A nanobody against the plasmid partitioning protein ParA

The target is the plasmid partitioning protein ParA from the Pseudomonas syringae group.

Target sequence: MSLHLCRIVDGELWIKSQRVCMPYPVDTFLLSGGKVLIRLEPSAGKVFNRNIFAILMTGEVLWQIDESPHGTQADKPFISLCCDDNDQIVVGCWNGVTYAVDAENGEIRVIQFDK

Starting nanobody, numbered sequentially rather than by an antibody scheme: EVQLVESGGGVVQPGGSLRLSCAASGFTFSSHSMYWYRQAAGIERELIASISIVGRTNYVKSVKGRFTISRDNSENTMYLQMNSLRAEDTGLYYCATFMRSRGSSPRIWHWGQGTLVTVSS

The two are predicted to dock like this:
Amino acid sequence: MSLHLCRIVDGELWIKSQRVCMPYPVDTFLLSGGKVLIRLEPSAGKVFNRNIFAILMTGEVLWQIDESPHGTQADKPFISLCCDDNDQIVVGCWNGVTYAVDAENGEIRVIQFDK
Amino acid sequence: EVQLVESGGGVVQPGGSLRLSCAASGFTFSSHSMYWYRQAAGIERELIASISIVGRTNYVKSVKGRFTISRDNSENTMYLQMNSLRAEDTGLYYCATFMRSRGSSPRIWHWGQGTLVTVSS
């Protein structure tokens, strides 16, 4: 039923028949609770750590993810975006920390530290 | 055609308050969600607050509880009340909306020119 609602073509997100233009190419998306969550791949040399957005099916932006508060490096974008067996949104950060993401507001909570 | 004009920025001491305004024209203001972005030196501009057409709000954690976004559809104006300001709040503050522009089919961000907020002692 919703198989054709969202797709990525050449780094651009499509929601139904509408293109959605983001500041960087969209690398990954997933559907959660009537929202499209997307991870952007920033250009080399650009620091863009809050690289995940939630977009409503209407095309409106709901939130941009909170920045990780951990680690000392300036360049620490999120490098993975997935959903676990309990429909929890899980993101991995360049700093080695794994977070759960609140689907309604983009707040993050540590679920695993890298050693 | 979409025009967004920010005002209210300035220099303020830590712990102080400012109220930003965004005057909108060239589109039906009441039919679009509105957004405040912030750009600090050396990083890309980032979303800090949003308000939907029905008044539902969202905030980044670093400003939640300190900043309040609001809108007045009769004046085509959005506001950001900023309290308990900190040095890290220093930056350019942009009003934004995410909509299709005339002559283009994609939804894109539309930006104002920005208003500078400097928090320093």

Every structure and every effect on binding described here is a computed prediction, not a measurement.

The first round mutates the nanobody's asparagine 58 to serine and arginine 107 to asparagine, and the variant is predicted to bind far more weakly than the start. In the starting complex, Asn58 of CDR2 hydrogen-bonds to the backbone of target Glu104 and rests against Asn105. Arg107 of CDR3 pairs its backbone with target Arg19 and Cys21, bonds to the Thr58 backbone and lies against Gly59. The shorter side chains may not reach their partners, but the variant cannot be placed reliably, and the start is kept.

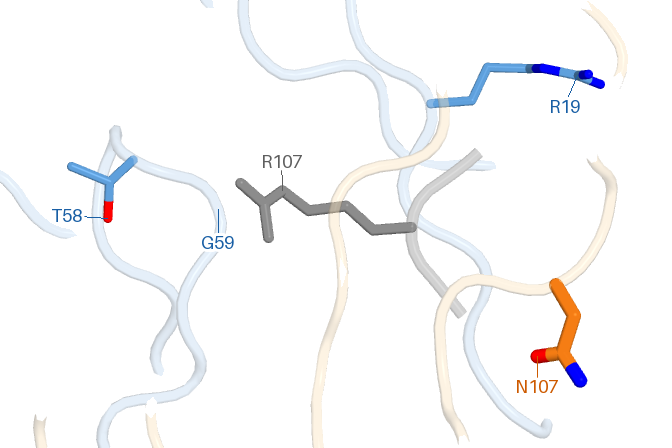
Arginine 107 to asparagine, overlaid on the earlier pose, with the old side chain gray, the new one orange, and target Arg19, Thr58 and Gly59 blue. Only one of the repeated predictions is pictured each time, with dashes for its possible hydrogen bonds; some don't hold up in repeat predictions, and the text doesn't count them.

Round two changes asparagine 58 to phenylalanine and proline 106 to serine, which together are predicted to stabilize the complex greatly. Phe58 trades the asparagine's contacts for packing against target Trp63, while Ser106 hydrogen-bonds to target Arg19, on which proline only leaned. Binder Ser105 gains a backbone bond to the same arginine, perhaps because the loop is freer without proline.

Elsewhere, binder Arg56 and Arg100 now meet target Leu62 and Gln18, respectively, and binder Glu46 no longer sits near the like charge of target Glu67. Binder Glu44 and Leu47 lose their packing against target Phe48 and Trp63. Neither mutation can be credited alone, and both enter the best design so far.

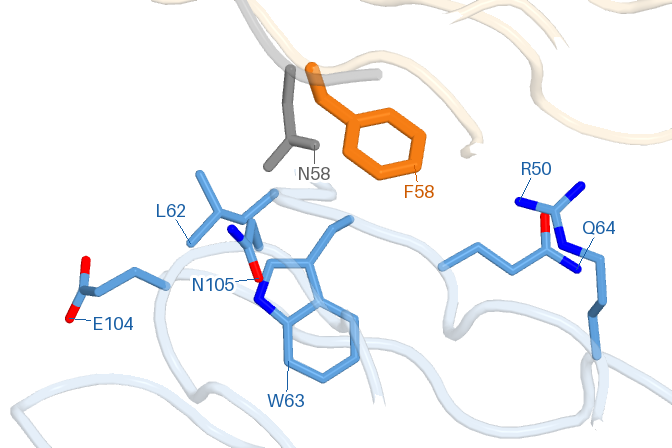
Asparagine 58 to phenylalanine, with target residues including Trp63, Glu104 and Asn105.

In round three, phenylalanine 98 to tryptophan is predicted to destabilize the complex severely. Phe98, in CDR3, sits against the hydrophobic side chains of target Val20 and Val61. Tryptophan is also aromatic, so its extra bulk is the likelier problem, although there is no dependable structure to show a clash. Phenylalanine stays.

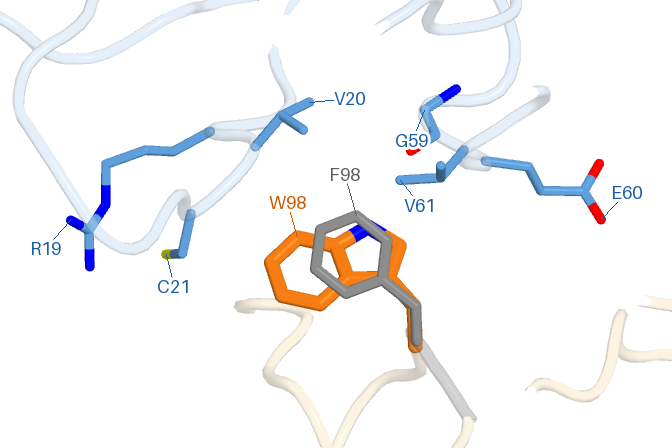
Phenylalanine 98 to tryptophan, overlaid on the earlier pose near target Val20, Cys21 and Val61.

Round four takes serine 106 to arginine, and the nanobody is predicted to bind much more weakly. Its position on the target becomes uncertain, but the serine's partner suggests a reason. A small hydroxyl can accept a hydrogen bond from target Arg19, whereas a second arginine would bring both bulk and a repelling positive charge. Ser106 is retained.

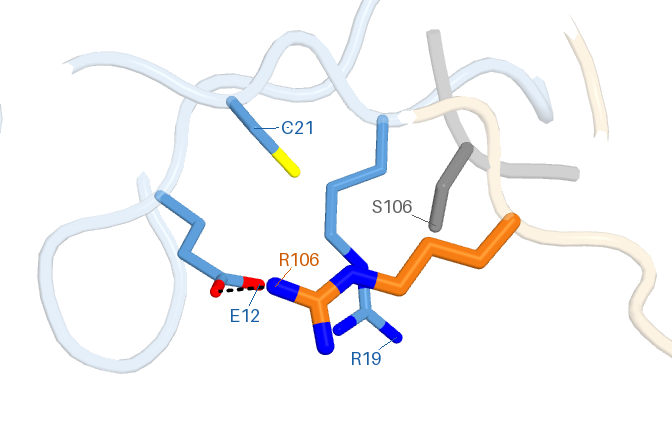
Serine 106 to arginine, with target Glu12, Arg19 and Cys21.

Serine 106 to valine and arginine 107 to asparagine come together in round five and are predicted to destabilize the complex strongly. Valine has no hydroxyl to offer target Arg19. Asparagine probably cannot match the span of Arg107, which in the best design so far also touches and hydrogen-bonds to target Gln18. With no clear binding mode, the two effects cannot be separated, and both mutations are dropped.

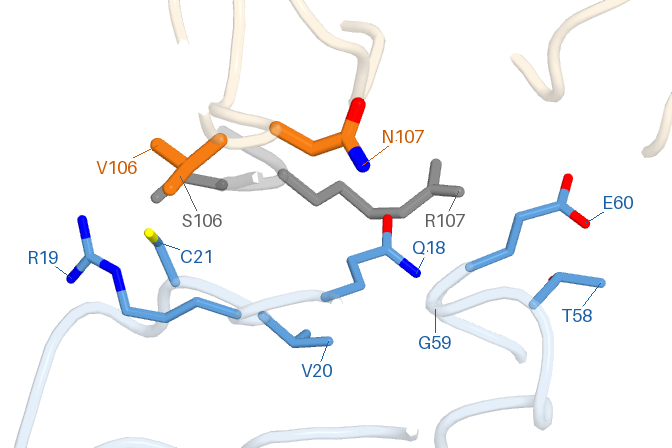
Serine 106 to valine and arginine 107 to asparagine, overlaid on the earlier pose beside target Gln18, Arg19 and Thr58.

With phenylalanine 98 to lysine and arginine 107 to glutamine, the variant of round six is predicted to bind far more weakly. Lysine puts a charge where the ring met two target valines, and glutamine shortens and neutralizes a residue that reached from target Gln18 to Thr58. Either could be costly, but the new contacts are unresolved. The pair is set aside.

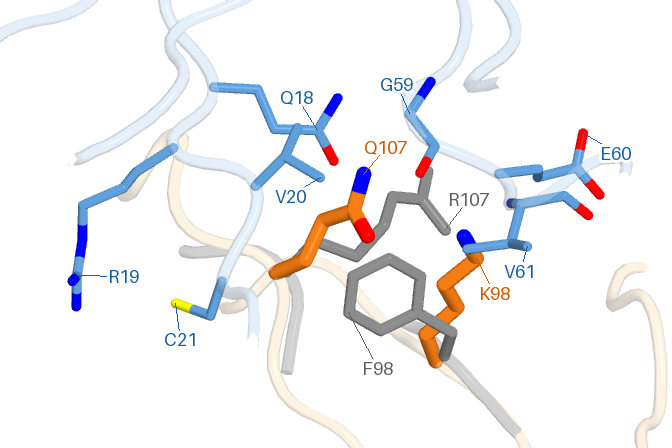
Phenylalanine 98 to lysine and arginine 107 to glutamine, overlaid on the earlier pose with target Gln18, Val20 and Val61.

Round seven pairs phenylalanine 98 to arginine with arginine 107 to glutamine, and this too is predicted to destabilize the complex greatly. No trustworthy arrangement emerges, and neither mutation is kept. Because CDR3 keeps its net charge here and in round six, the shape and placement of its side chains appear to matter beyond their total charge.

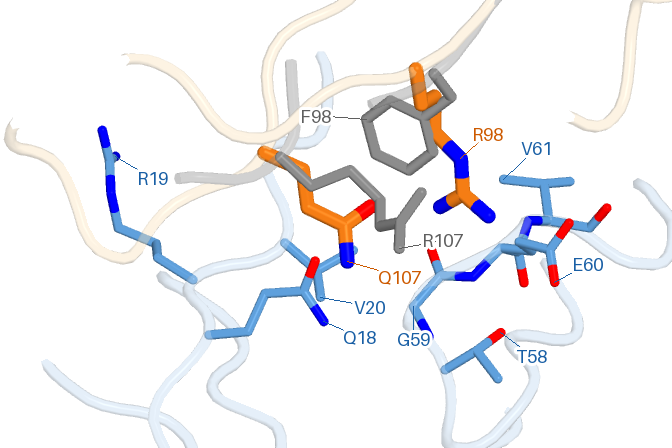
Phenylalanine 98 to arginine and arginine 107 to glutamine, overlaid on the earlier pose with target Val20, Thr58 and Val61.

Round eight mutates arginine 100 to alanine and tryptophan 109 to phenylalanine, giving a nanobody predicted to bind much more weakly. Binder Arg100 had lain against target Gln18, and Trp109 against target Val61. Both replacements are smaller, so lost packing is a plausible cause, though the modelled complex is too uncertain to confirm it. Both original residues remain.

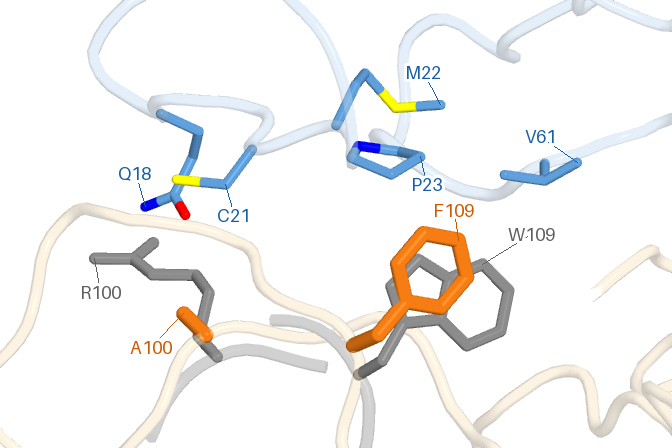
Arginine 100 to alanine and tryptophan 109 to phenylalanine, with target Gln18, Cys21 and Val61.

Tyrosine 35 to lysine, in round nine, is predicted to destabilize the complex severely. Tyr35 of CDR1 engages target Val61 in two ways, packing against it and hydrogen-bonding to its backbone. Lysine can donate a hydrogen bond, but its flexible, charged chain is probably a poor substitute for a ring beside valine. The variant finds no convincing fit and is discarded.

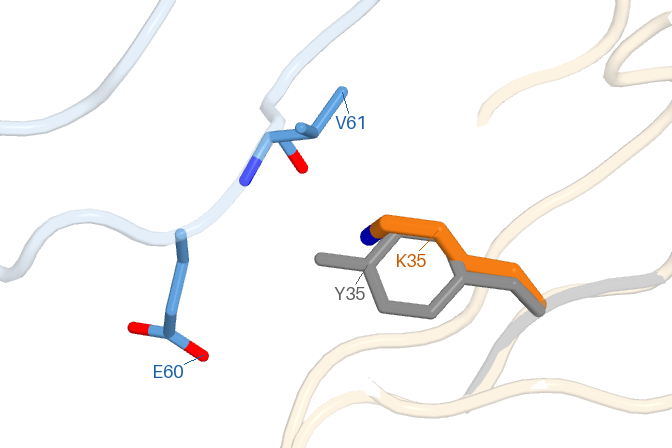
Tyrosine 35 to lysine, overlaid on the earlier pose next to target Glu60 and Val61.

Round ten changes isoleucine 53 to serine, and the nanobody is predicted to bind more tightly. Neither residue at this CDR2 position makes a lasting contact with the target, so the contacts do not explain the gain. Ser53 joins Phe58 and Ser106 in the best design so far.

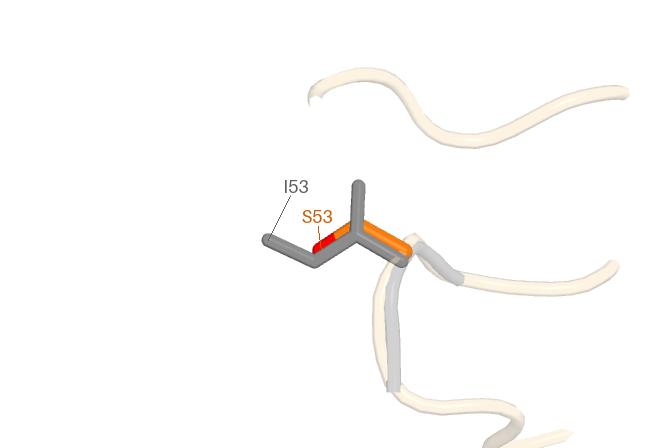
Isoleucine 53 to serine, with no target residue near enough to be drawn.

In round eleven, phenylalanine 58 to asparagine and phenylalanine 98 to asparagine are together predicted to stabilize the complex. Position 58, back to its starting residue, leaves target Trp63 and recovers its contacts with the Glu104 backbone and Asn105. Asn98 gives up the ring's packing against target Val20, Cys21 and Val61 for a hydrogen bond to the Gly59 backbone. In the framework, binder Glu44, Glu46 and Leu47 gain packing against target Phe48, Arg50 and Trp63, respectively. Compact amides seem to suit the target backbone available at these sites, although the share of each mutation is unknown. Both are carried forward.

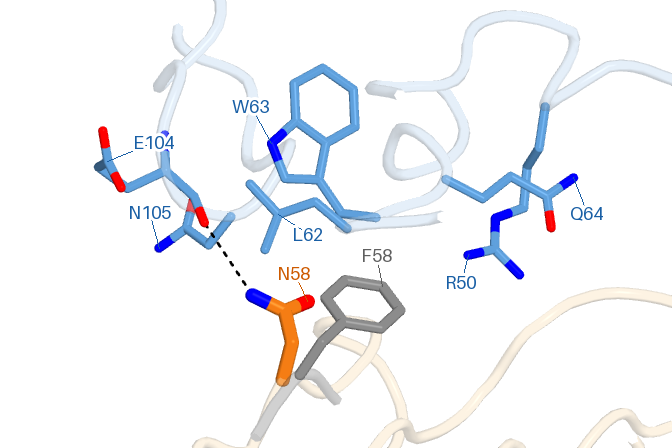
Phenylalanine 58 to asparagine, with target residues including Arg50, Trp63, Glu104 and Asn105.

Round twelve combines tyrosine 35 to glutamate with isoleucine 108 to tyrosine, and the result is predicted to bind far more weakly than the best design so far. Glutamate removes the ring beside target Val61 and may be repelled by nearby Glu60. Tyrosine is bulkier than Ile108, which rests on target Cys21. These explanations remain inferences, since the variant has no well-defined placement, and it is not adopted.

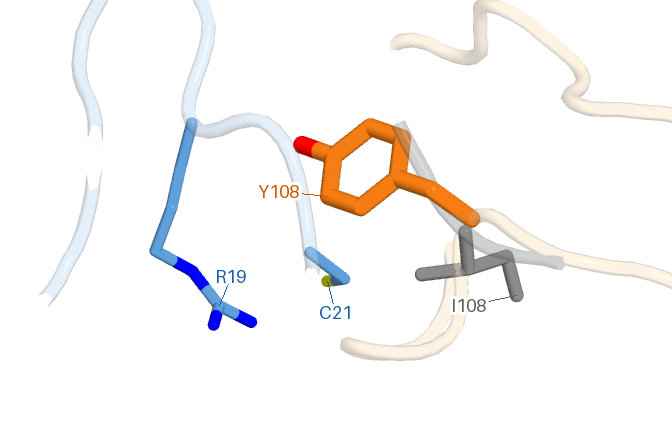
Isoleucine 108 to tyrosine, overlaid on the earlier pose near target Arg19 and Cys21.

Serine 105 to tryptophan and arginine 107 to alanine, in round thirteen, are predicted to destabilize the complex greatly. Binder Ser105 sits against target Trp14 and pairs its backbone with Arg19, an arrangement that a large ring might disturb. Alanine at 107 could in principle keep the backbone pairing, but hardly the reach to target Gln18 and Thr58. The new interface cannot be read with confidence, and the design is left unchanged.

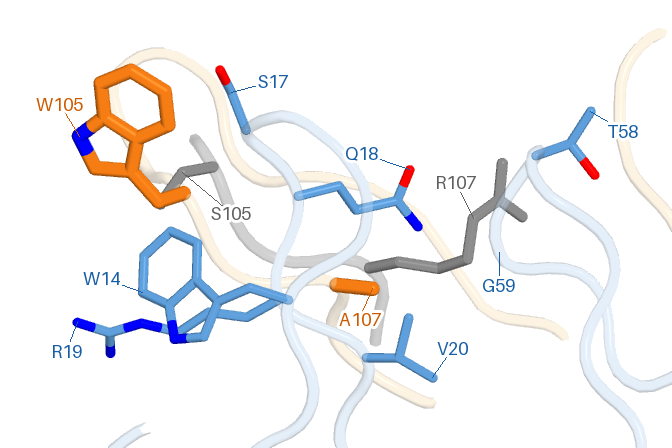
Serine 105 to tryptophan and arginine 107 to alanine, with target Trp14, Gln18, Arg19 and Thr58.

Round fourteen takes isoleucine 108 to glycine and tryptophan 109 to phenylalanine, and the nanobody is predicted to bind much more weakly. Glycine has no side chain to set against target Cys21 and may loosen the loop. Phenylalanine lacks the ring NH of Trp109, the likely donor in a hydrogen bond that this residue now makes to the Cys21 backbone. No reliable structure shows which loss matters more, and neither mutation is retained.

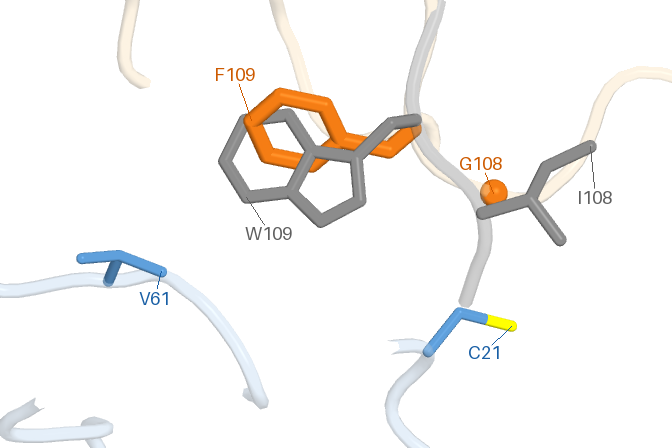
Isoleucine 108 to glycine and tryptophan 109 to phenylalanine, overlaid on the earlier pose with target Cys21 and Val61.

In round fifteen, arginine 100 to histidine and isoleucine 108 to tryptophan are predicted to destabilize the complex strongly. Binder Arg100 only grazes target Gln18 in the best design so far, so crowding by tryptophan at target Cys21 is a tempting explanation. The mutations are not tested apart, however, and the variant's geometry is doubtful. Both are dropped.

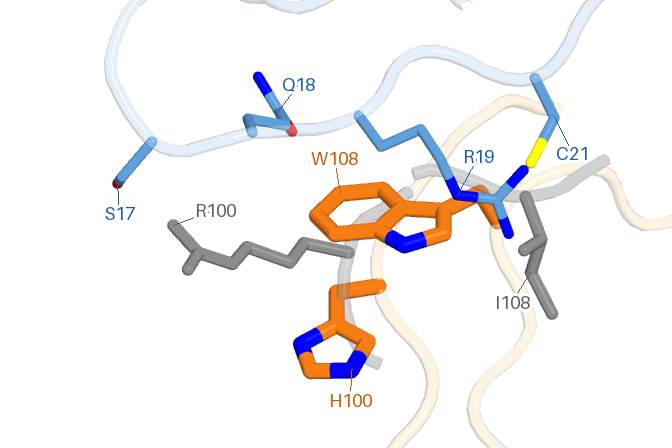
Arginine 100 to histidine and isoleucine 108 to tryptophan, overlaid on the earlier pose with target Gln18, Arg19 and Cys21.

Round sixteen mutates serine 105 to tyrosine and isoleucine 108 to phenylalanine, and the variant is predicted to bind more weakly. Tyr105 keeps the contact with target Trp14 and the backbone bond to Arg19, and Phe108 still meets target Cys21. The partners are unchanged and so do not account for the decline, though the rings may fit less comfortably. Ser105 and Ile108 stay.

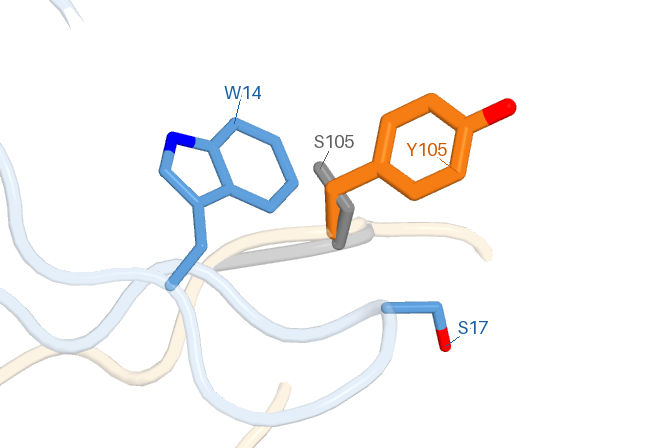
Serine 105 to tyrosine, with target Trp14 and Ser17.

The best design overall is that of round eleven, which is predicted to bind far more tightly than the start. It differs from the start by isoleucine 53 to serine, phenylalanine 98 to asparagine and proline 106 to serine.

Final sequence: EVQLVESGGGVVQPGGSLRLSCAASGFTFSSHSMYWYRQAAGIERELIASISSVGRTNYVKSVKGRFTISRDNSENTMYLQMNSLRAEDTGLYYCATNMRSRGSSSRIWHWGQGTLVTVSS

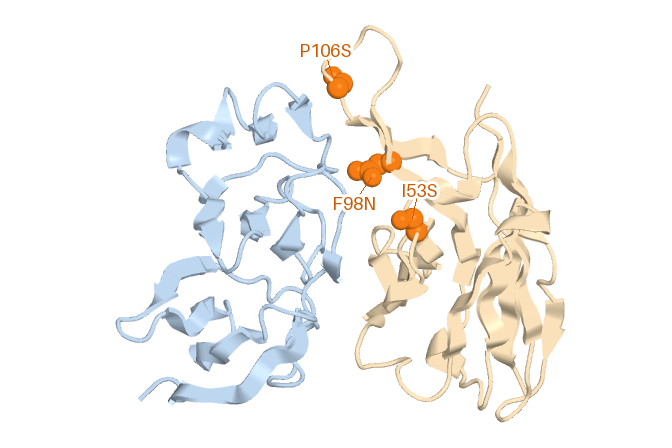
The whole final complex, with the target pale blue, the nanobody pale orange and the side chains that differ from the start as orange spheres.

Against this target, the predictions favor a CDR3 whose backbone pairs with target Arg19 and Cys21. The preferred side chains are a small Ser105 beside target Trp14, a hydroxyl at 106 for Arg19, a long Arg107 reaching Gln18 and Thr58, a medium-sized aliphatic Ile108 on Cys21, and Trp109 bridging Cys21 and Val61. Every variant that replaces binder residue 105, 107, 108 or 109 fares worse, though always with a second mutation present.

The predictions also favor Tyr35 against target Val61, asparagines at 58 and 98, taken as a pair, bonding to the target backbone, and serine at 53 for reasons the contacts do not reveal. Around this core, binder Ser33 bonds to target Glu60, Leu47 lies on target Trp63 and Gln64, and binder Glu46, Arg56 and Lys64 form salt bridges with target Arg50, Glu104 and Glu107, respectively, although no mutation tests these contacts. The clearest things to avoid are lysine at 35, tryptophan at 98 and arginine at 106, each of which alone is predicted to weaken binding greatly. Shortening Arg107 or Trp109, or placing aromatic rings at 105 or 108, also appears unfavorable.